The starting design was a 71-residue minibinder, two helices joined by a loop and preceded by an extended N-terminal segment. It sat against a largely helical face of its target, the ribosomal processing cysteine protease Prp from Lachnospiraceae.

Target sequence: MIRVTVLKDQNLYREFSCIGHAGFDEYGQDIVCAAVSMLVINTINSISSFTKDAISVSSNEEEGRIVCQLPESYSDGCKLLIDSMLLGIREVSEQYGPEFITLTIKEV

Starting binder sequence: MRLRFARTPLERELLEVSDRMYDPVLEKARENPDYDDFMESPEGLELIEEYQRSVQAEIFRIVEEARRRRQ

Co-folded model of the target and the binder:
């Protein structure tokens, strides 16, 4: 199971995080976890490559944990990438169900 | 610097999808004398959106195929 958490201040993303990993699972939980992790990783890498936004990223490969913190303001490109990431994660969640992935949005 | 966090062959395969798709985006953007301004333009945003959509579609295709093989 993999857990994605998004912290928002009204309309602004403050942080998103991805925690979890799975060993081999005949029902494919490890495959779904890999997909979600790569959606998150691709988004972080894309913000770094295609925008000037100063994001702060921490990760722990052994724990399967990735945390990305956003600056006070950020570009339209950054917003577009995060919005698109969340749409992709919602599609995975709808297709495979809550035993595979959870998405939680918290107001701060 | 790019995250290259991959612990399994599947994760490596998925990471390589984005690698294959970044270079063409960068080449197209570099046709412009001011890369940063271009990437913030409507044209640059469209390129970013198309990139993101394409990467996600390929990730989902690989995942679906991998689950089919597991059966």
């Amino acid at each position: 199971m993999i857990r994605v958490t998004v912290l928002k201040d009204q309309n602004l993303y403050r942080e998103f995080s991805c925690i979890g990993h799975a060993g081999f699972d005949e029902y494919g939980q490890d495959i779904v976890c890999a997909a979600v992790s790569m959606l998150v990783i691709n988004t972080i890498n894309s913000i770094s490559s295609f925008t000037k936004d100063a994001i702060s990223v921490s990760s722990n490969e052994e724990e399967g944990r990735i945390v990305c913190q956003l600056p006070e303001s950020y570009s339209d490109g950054c917003k577009l990438l995060i919005d698109s990431m969340l749409l992709g994660i919602r599609e995975v969640s709808e297709q495979y169900g809550p035993e595979f992935i959870t998405l939680t949005i918290k107001e701060v | 610097m790019r995250l290259r966090f991959a612990r399994t062959p599947l994760e490596r395969e998925l990471l390589e999808v984005s690698d294959r798709m970044y270079d063409p985006v960068l080449e197209k953007a570099r046709e412009n004398p001011d890369y940063d301004d271009f990437m913030e333009s409507p044209e640059g945003l469209e390129l970013i959106e198309e990139y993101q959509r394409s990467v996600q579609a390929e990730i989902f295709r690989i995942v679906e195929e991998a689950r089919r093989r597991r059966q």

The binder's helices ran along the target from Ile31 to Phe50, with the second also reaching Leu81, Ser84 and Val92. Its N-terminal segment lay beside the target's strands, near Val57 and Ile66. Every structure and outcome here came from computation, not from measurement at the bench. Each design was compared with its parent, the best design up to that point.

## Design 1

Changing phenylalanine 5 to methionine and methionine 39 to phenylalanine rendered the binder more potent in the prediction. In the N-terminal segment, Met5 kept the target's Glu61 and Ile66 but let go of Ile41. In the connecting loop, Phe39 met the target's Phe50, as methionine had, and nearby binder Asp37 gained a salt bridge to target Lys52. Ring-to-ring packing may have helped, though neither substitution was tested alone. This became the parent.

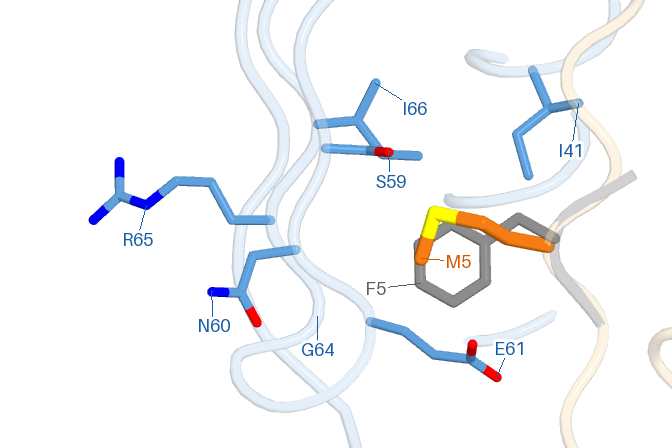
Phenylalanine 5 to methionine, with the old side chain gray, the new one orange, and target residues including Ile41, Glu61 and Ile66 blue. Throughout, dashed lines are the polar contacts of just the one model drawn; the discussion ignores those that don't recur across predictions.

## Design 2

For valine 25 to alanine with arginine 70 to alanine, the computed verdict was worse binding. Ala25, in the first helix, still reached the target's Phe50, but neighbouring Leu26 no longer did. At the end of the second helix, Ala70 gave up arginine's salt bridge to target Asp30, its hydrogen bond to the Asp25 backbone and its contacts with Phe24, Glu26 and Ile31. Either loss could have contributed.

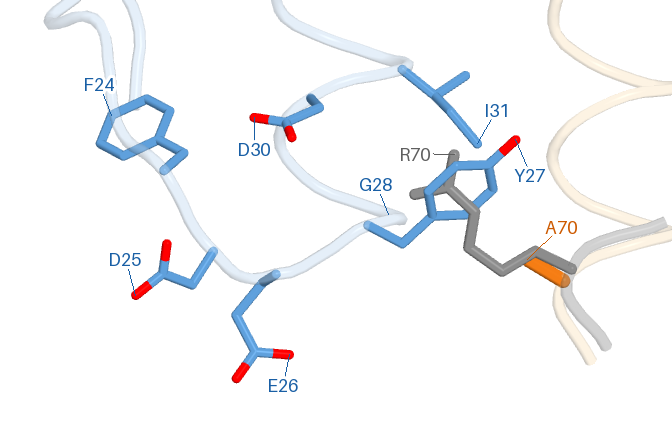
Arginine 70 to alanine, beside target Phe24, Asp25, Asp30 and Ile31.

## Design 3

Methionine 1 to tryptophan, together with phenylalanine 39 to tyrosine, tended to worsen modelled binding. The terminal methionine had only grazed the target's Asn45 and Ser48, whereas tryptophan rested on Val57. Tyr39 stayed against Phe50. The contacts offered no clear explanation for the decline.

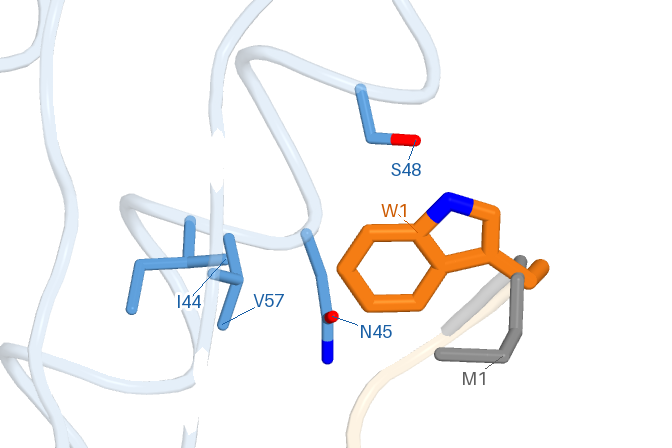
Methionine 1 to tryptophan, near target Asn45, Ser48 and Val57.

## Design 4

With leucine 14 to valine and leucine 15 to tyrosine, the predicted association deteriorated. Both first-helix positions kept the target's Met38, and Tyr15 added Ile41, but the shorter Val14 lost Ala34. Binder Leu10 also left Ala34, and Leu3 left Ile66. The leucines probably fitted this nonpolar surface better than the unevenly sized pair.

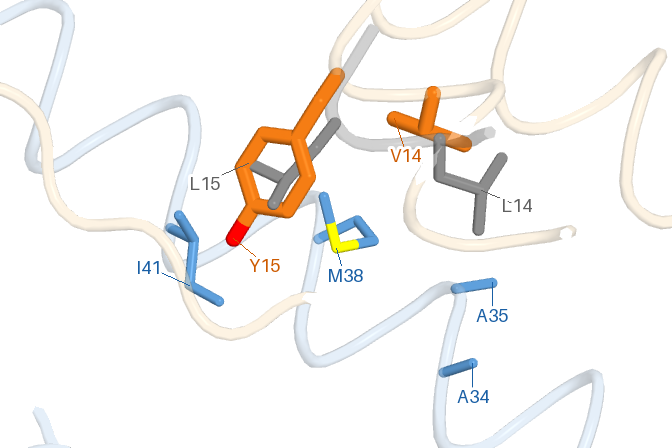
Leucine 14 to valine and leucine 15 to tyrosine, against target Ala34, Met38 and Ile41.

## Design 5

Carrying phenylalanine 39 to tyrosine and glutamine 52 to isoleucine, the binder was expected to underperform the parent. Tyr39 again kept the target's Phe50. In the second helix, Ile52 retained contact with target Leu81 and Ser84 but could not make glutamine's hydrogen bonds to Asn42, Thr43 and the Leu81 backbone. Since tyrosine 39 had also appeared in design 3, the decline could not be pinned on those bonds.

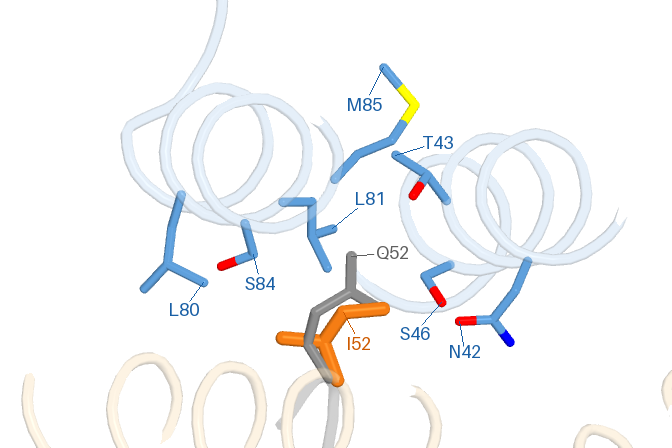
Glutamine 52 to isoleucine, among target Asn42, Thr43, Leu81 and Ser84.

## Design 6

Valine 55 to glycine and glutamate 64 to lysine rendered the binder far less potent in the model. Val55 had leaned on the target's Asn42, and Glu64 had brushed Gln95 and Tyr96; neither replacement held a steady contact. Binder Tyr51 and Gln52 also lost their hydrogen bonds to Asn42. Glycine may have loosened the middle of the second helix, although its effect was not separated from lysine's.

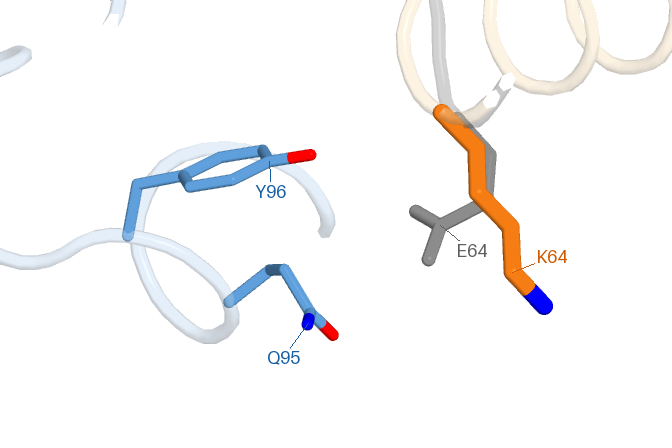
Glutamate 64 to lysine, near target Gln95 and Tyr96.

## Design 7

For phenylalanine 39 to histidine with arginine 70 to lysine, the predicted verdict was much worse binding. The more polar His39 left the target's Phe50 for Thr51, Lys52, Ser75 and Gly77, and binder Asp37 lost its salt bridge, suggesting a rearranged loop. Lys70 preserved the positive charge but kept only Ile31, losing the bonds to Asp30 and Asp25.

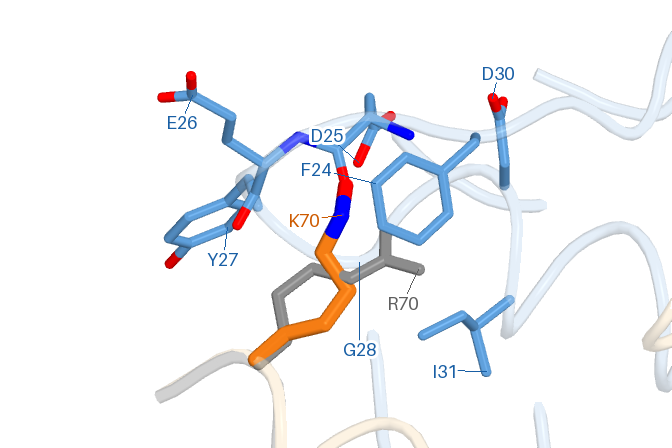
Arginine 70 to lysine, beside target Asp25, Asp30 and Ile31.

## Design 8

Serine 18 to threonine, together with tyrosine 22 to arginine, tended to improve computed binding. Ser18 had scarcely reached the target, while threonine, with its extra methyl, settled against Asn42. One turn along the first helix, Arg22 exchanged tyrosine's hydrogen bond to target Ser49 for one to Asn42, and lay along Asn45, Ser46 and Phe50. A long chain with a polar tip plausibly suited this boundary between polar and aromatic surface. Both substitutions were carried into the new parent.

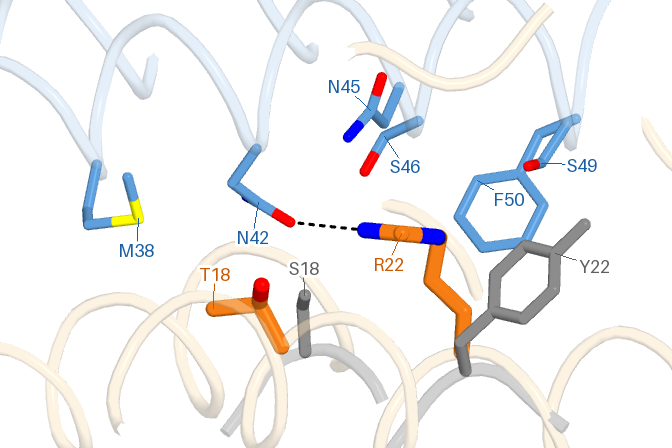
Serine 18 to threonine and tyrosine 22 to arginine, with target Asn42, Asn45, Ser46, Ser49 and Phe50.

## Design 9

With glutamate 11 to aspartate and phenylalanine 39 to methionine, the modelled association held. The shorter Asp11 only skimmed the target's Ala34, while Met39 maintained contact with Phe50. An aromatic ring at 39 thus appeared dispensable in this background. The parent was retained.

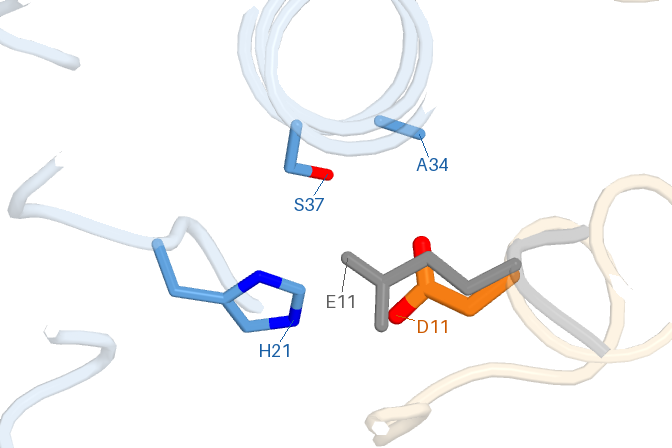
Glutamate 11 to aspartate, near target His21, Ala34 and Ser37.

## Design 10

Given tyrosine 35 to phenylalanine and tyrosine 51 to phenylalanine, the binder was predicted to track the parent closely. Loop position 35 had no steady target contact either way. Phe51 lost the hydroxyl's hydrogen bonds to target Asn42 and Ser46, but its ring stayed against Asn42 and Phe50. Binder Arg22 picked up a bond to Ser46, perhaps compensating.

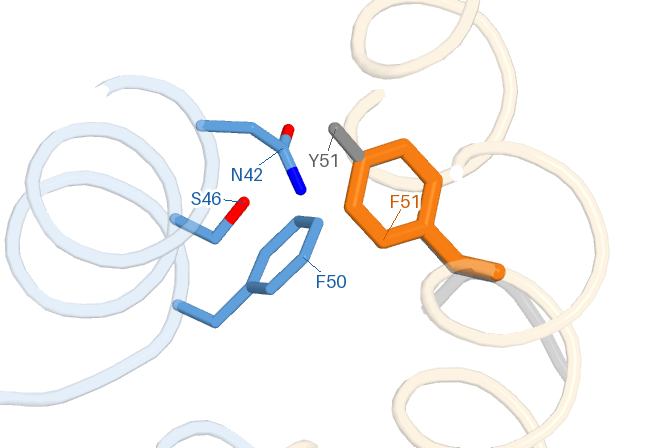
Tyrosine 51 to phenylalanine, against target Asn42, Ser46 and Phe50.

## Design 11

Glutamine 52 to leucine and glutamine 56 to histidine left predicted potency about the same. Leu52 kept the target's Leu81 and Ser84 while forfeiting glutamine's hydrogen bonds, just as isoleucine had. His56 touched Leu39 and Ser84 but lost the bond to the Ser84 backbone. These polar links therefore seemed replaceable, at least in this parent.

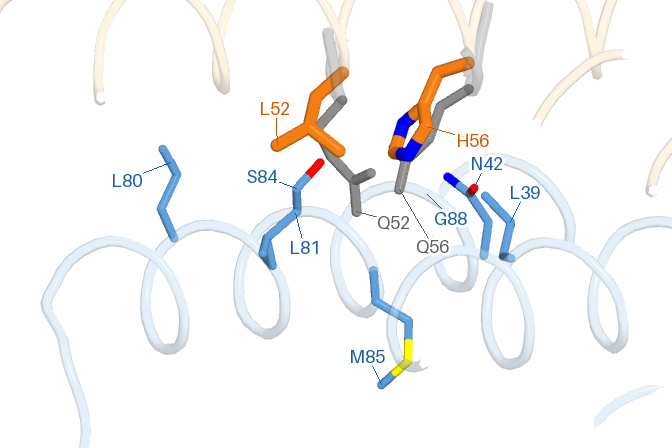
Glutamine 52 to leucine and glutamine 56 to histidine, with target Leu39, Asn42, Leu81 and Ser84.

## Design 12

For glutamate 11 to isoleucine with threonine 18 to tryptophan, the modelled verdict was far worse binding. Ile11 kept the target's Ala34, and Trp18 spread from Asn42 onto Asn45. Binder Leu3 lost its backbone hydrogen bond to that same Asn45, and Met5 left Glu61 and Gly64. The bulky indole may have displaced the N-terminal segment, though it was not tested alone.

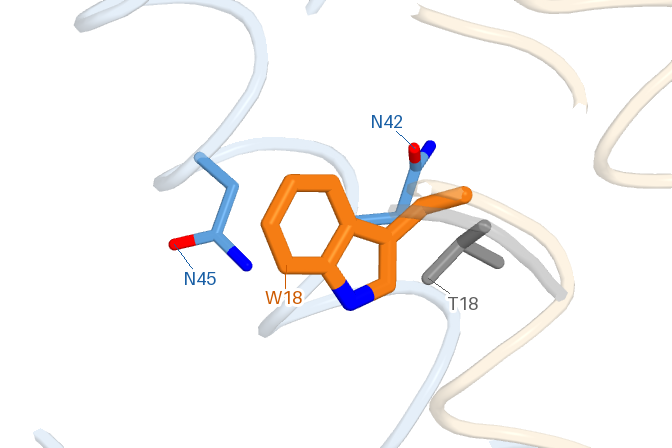
Threonine 18 to tryptophan, beside target Asn42 and Asn45.

## Design 13

Leucine 3 to phenylalanine, together with arginine 70 to alanine, tended to leave computed binding alone. Phe3 preserved leucine's contacts and added the target's Val57 and Ser59. Ala70 again lost the bonds to Asp30 and Asp25. Either the new packing offset that loss, or Arg70 mattered less than its contacts suggested. The parent stayed.

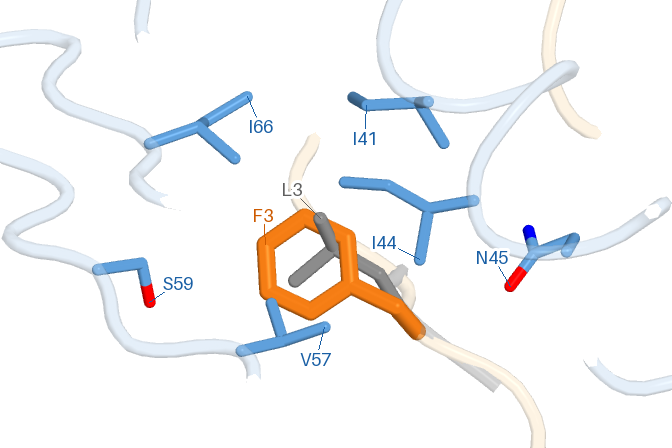
Leucine 3 to phenylalanine, among target Ile41, Val57, Ser59 and Ile66.

## Design 14

With methionine 5 to phenylalanine and arginine 67 to alanine, the predicted association seemed to hold. The restored Phe5 added the target's Ile41 and Ser59 to methionine's contacts. Near the end of the second helix, Ala67 lost Tyr96 and only grazed Ile31. A gain and a loss may have cancelled, or both may have been small.

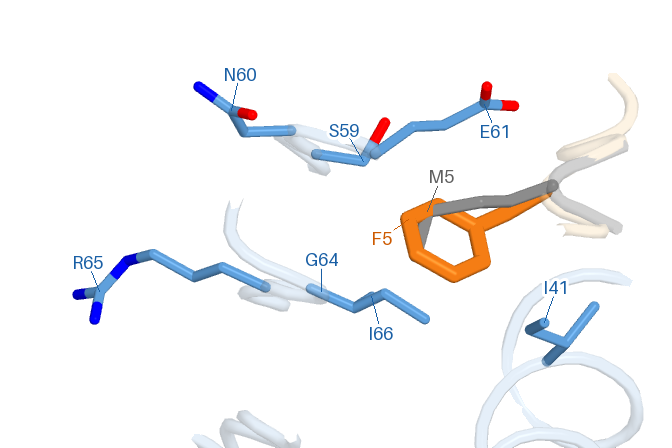
Methionine 5 to phenylalanine, with target Ile41, Ser59, Glu61, Gly64 and Ile66.

## Design 15

Bearing methionine 5 to leucine and valine 63 to methionine, the binder was expected to keep level with the parent. Leu5 retained only the target's Ile66. In the second helix, the longer Met63 kept Ile31 and Ala35 and extended to Val32 and Tyr96. Both sites apparently accepted different nonpolar shapes.

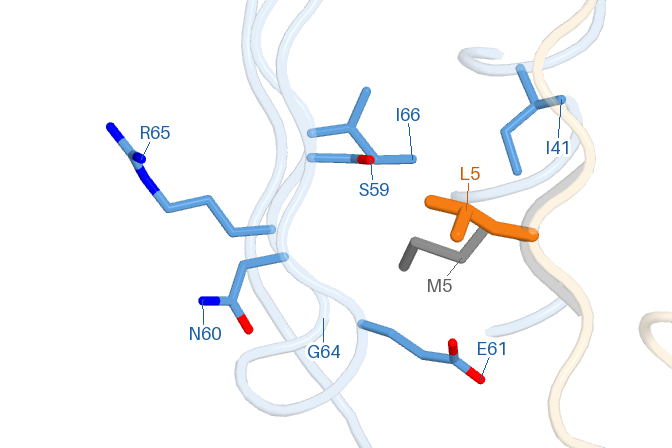
Methionine 5 to leucine, near target Glu61, Gly64 and Ile66.

## Design 16

Leucine 3 to phenylalanine and glutamate 49 to aspartate rendered the binder neither more nor less potent in the prediction. Phe3 again reached the target's Val57 and Ser59, while binder Met1 lost Val57. Asp49, in the second helix, stayed against Leu80. Even with Arg70 present, the larger ring brought no evident gain.

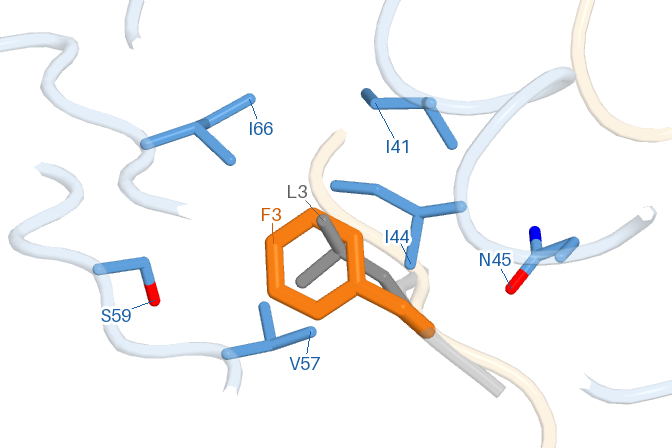
Leucine 3 to phenylalanine, beside target Ile41, Asn45, Val57, Ser59 and Ile66.

## The final design

Design 8 was the best overall, combining Met5, Thr18, Arg22 and Phe39. Its predicted binding was far better than the start's, and its interface was modelled with confidence.

Final binder sequence: MRLRMARTPLERELLEVTDRMRDPVLEKARENPDYDDFFESPEGLELIEEYQRSVQAEIFRIVEEARRRRQ

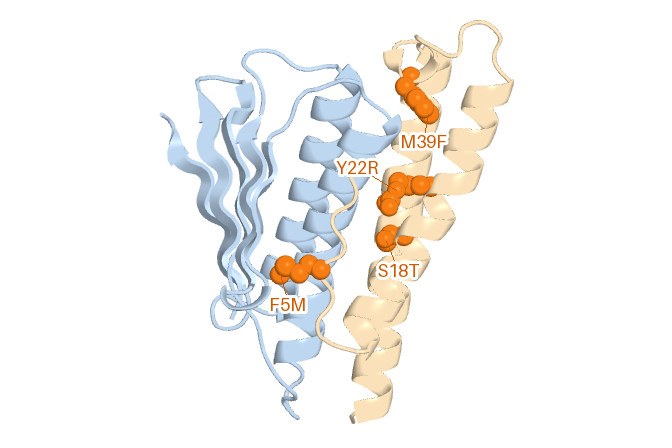
The final complex, with the target pale blue, the binder pale orange and side chains that differ from the start as orange spheres.

## What this target wants

The predictions favored nonpolar packing around a polar centre. Binder Leu10, Leu14, Leu15, Ile59, Phe60 and Val63 covered the target's Ile31, Ala34, Ala35, Met38 and Leu39. Binder Val25, Leu26, Ile48, a ring at 51 and phenylalanine or methionine at 39 surrounded target Phe50. At the centre, target Asn42 was best served by a compact threonine at 18, a long hydrogen-bond donor at 22 and valine at 55, while the hydrogen bonds from 51, 52 and 56 appeared negotiable.

On the target's strands, the models favored nonpolar side chains at binder positions 3 and 5, with the backbone bond to Asn45 intact. Arginine at 70 paired with target Asp30, though it was not always needed.

The predictions argued most strongly against the designs carrying tryptophan at 18, glycine at 55 or histidine at 39, and also against tyrosine at 39 and the valine and tyrosine pair at 14 and 15. Because every substitution came with a partner, these cautions remained inferences about the individual residues.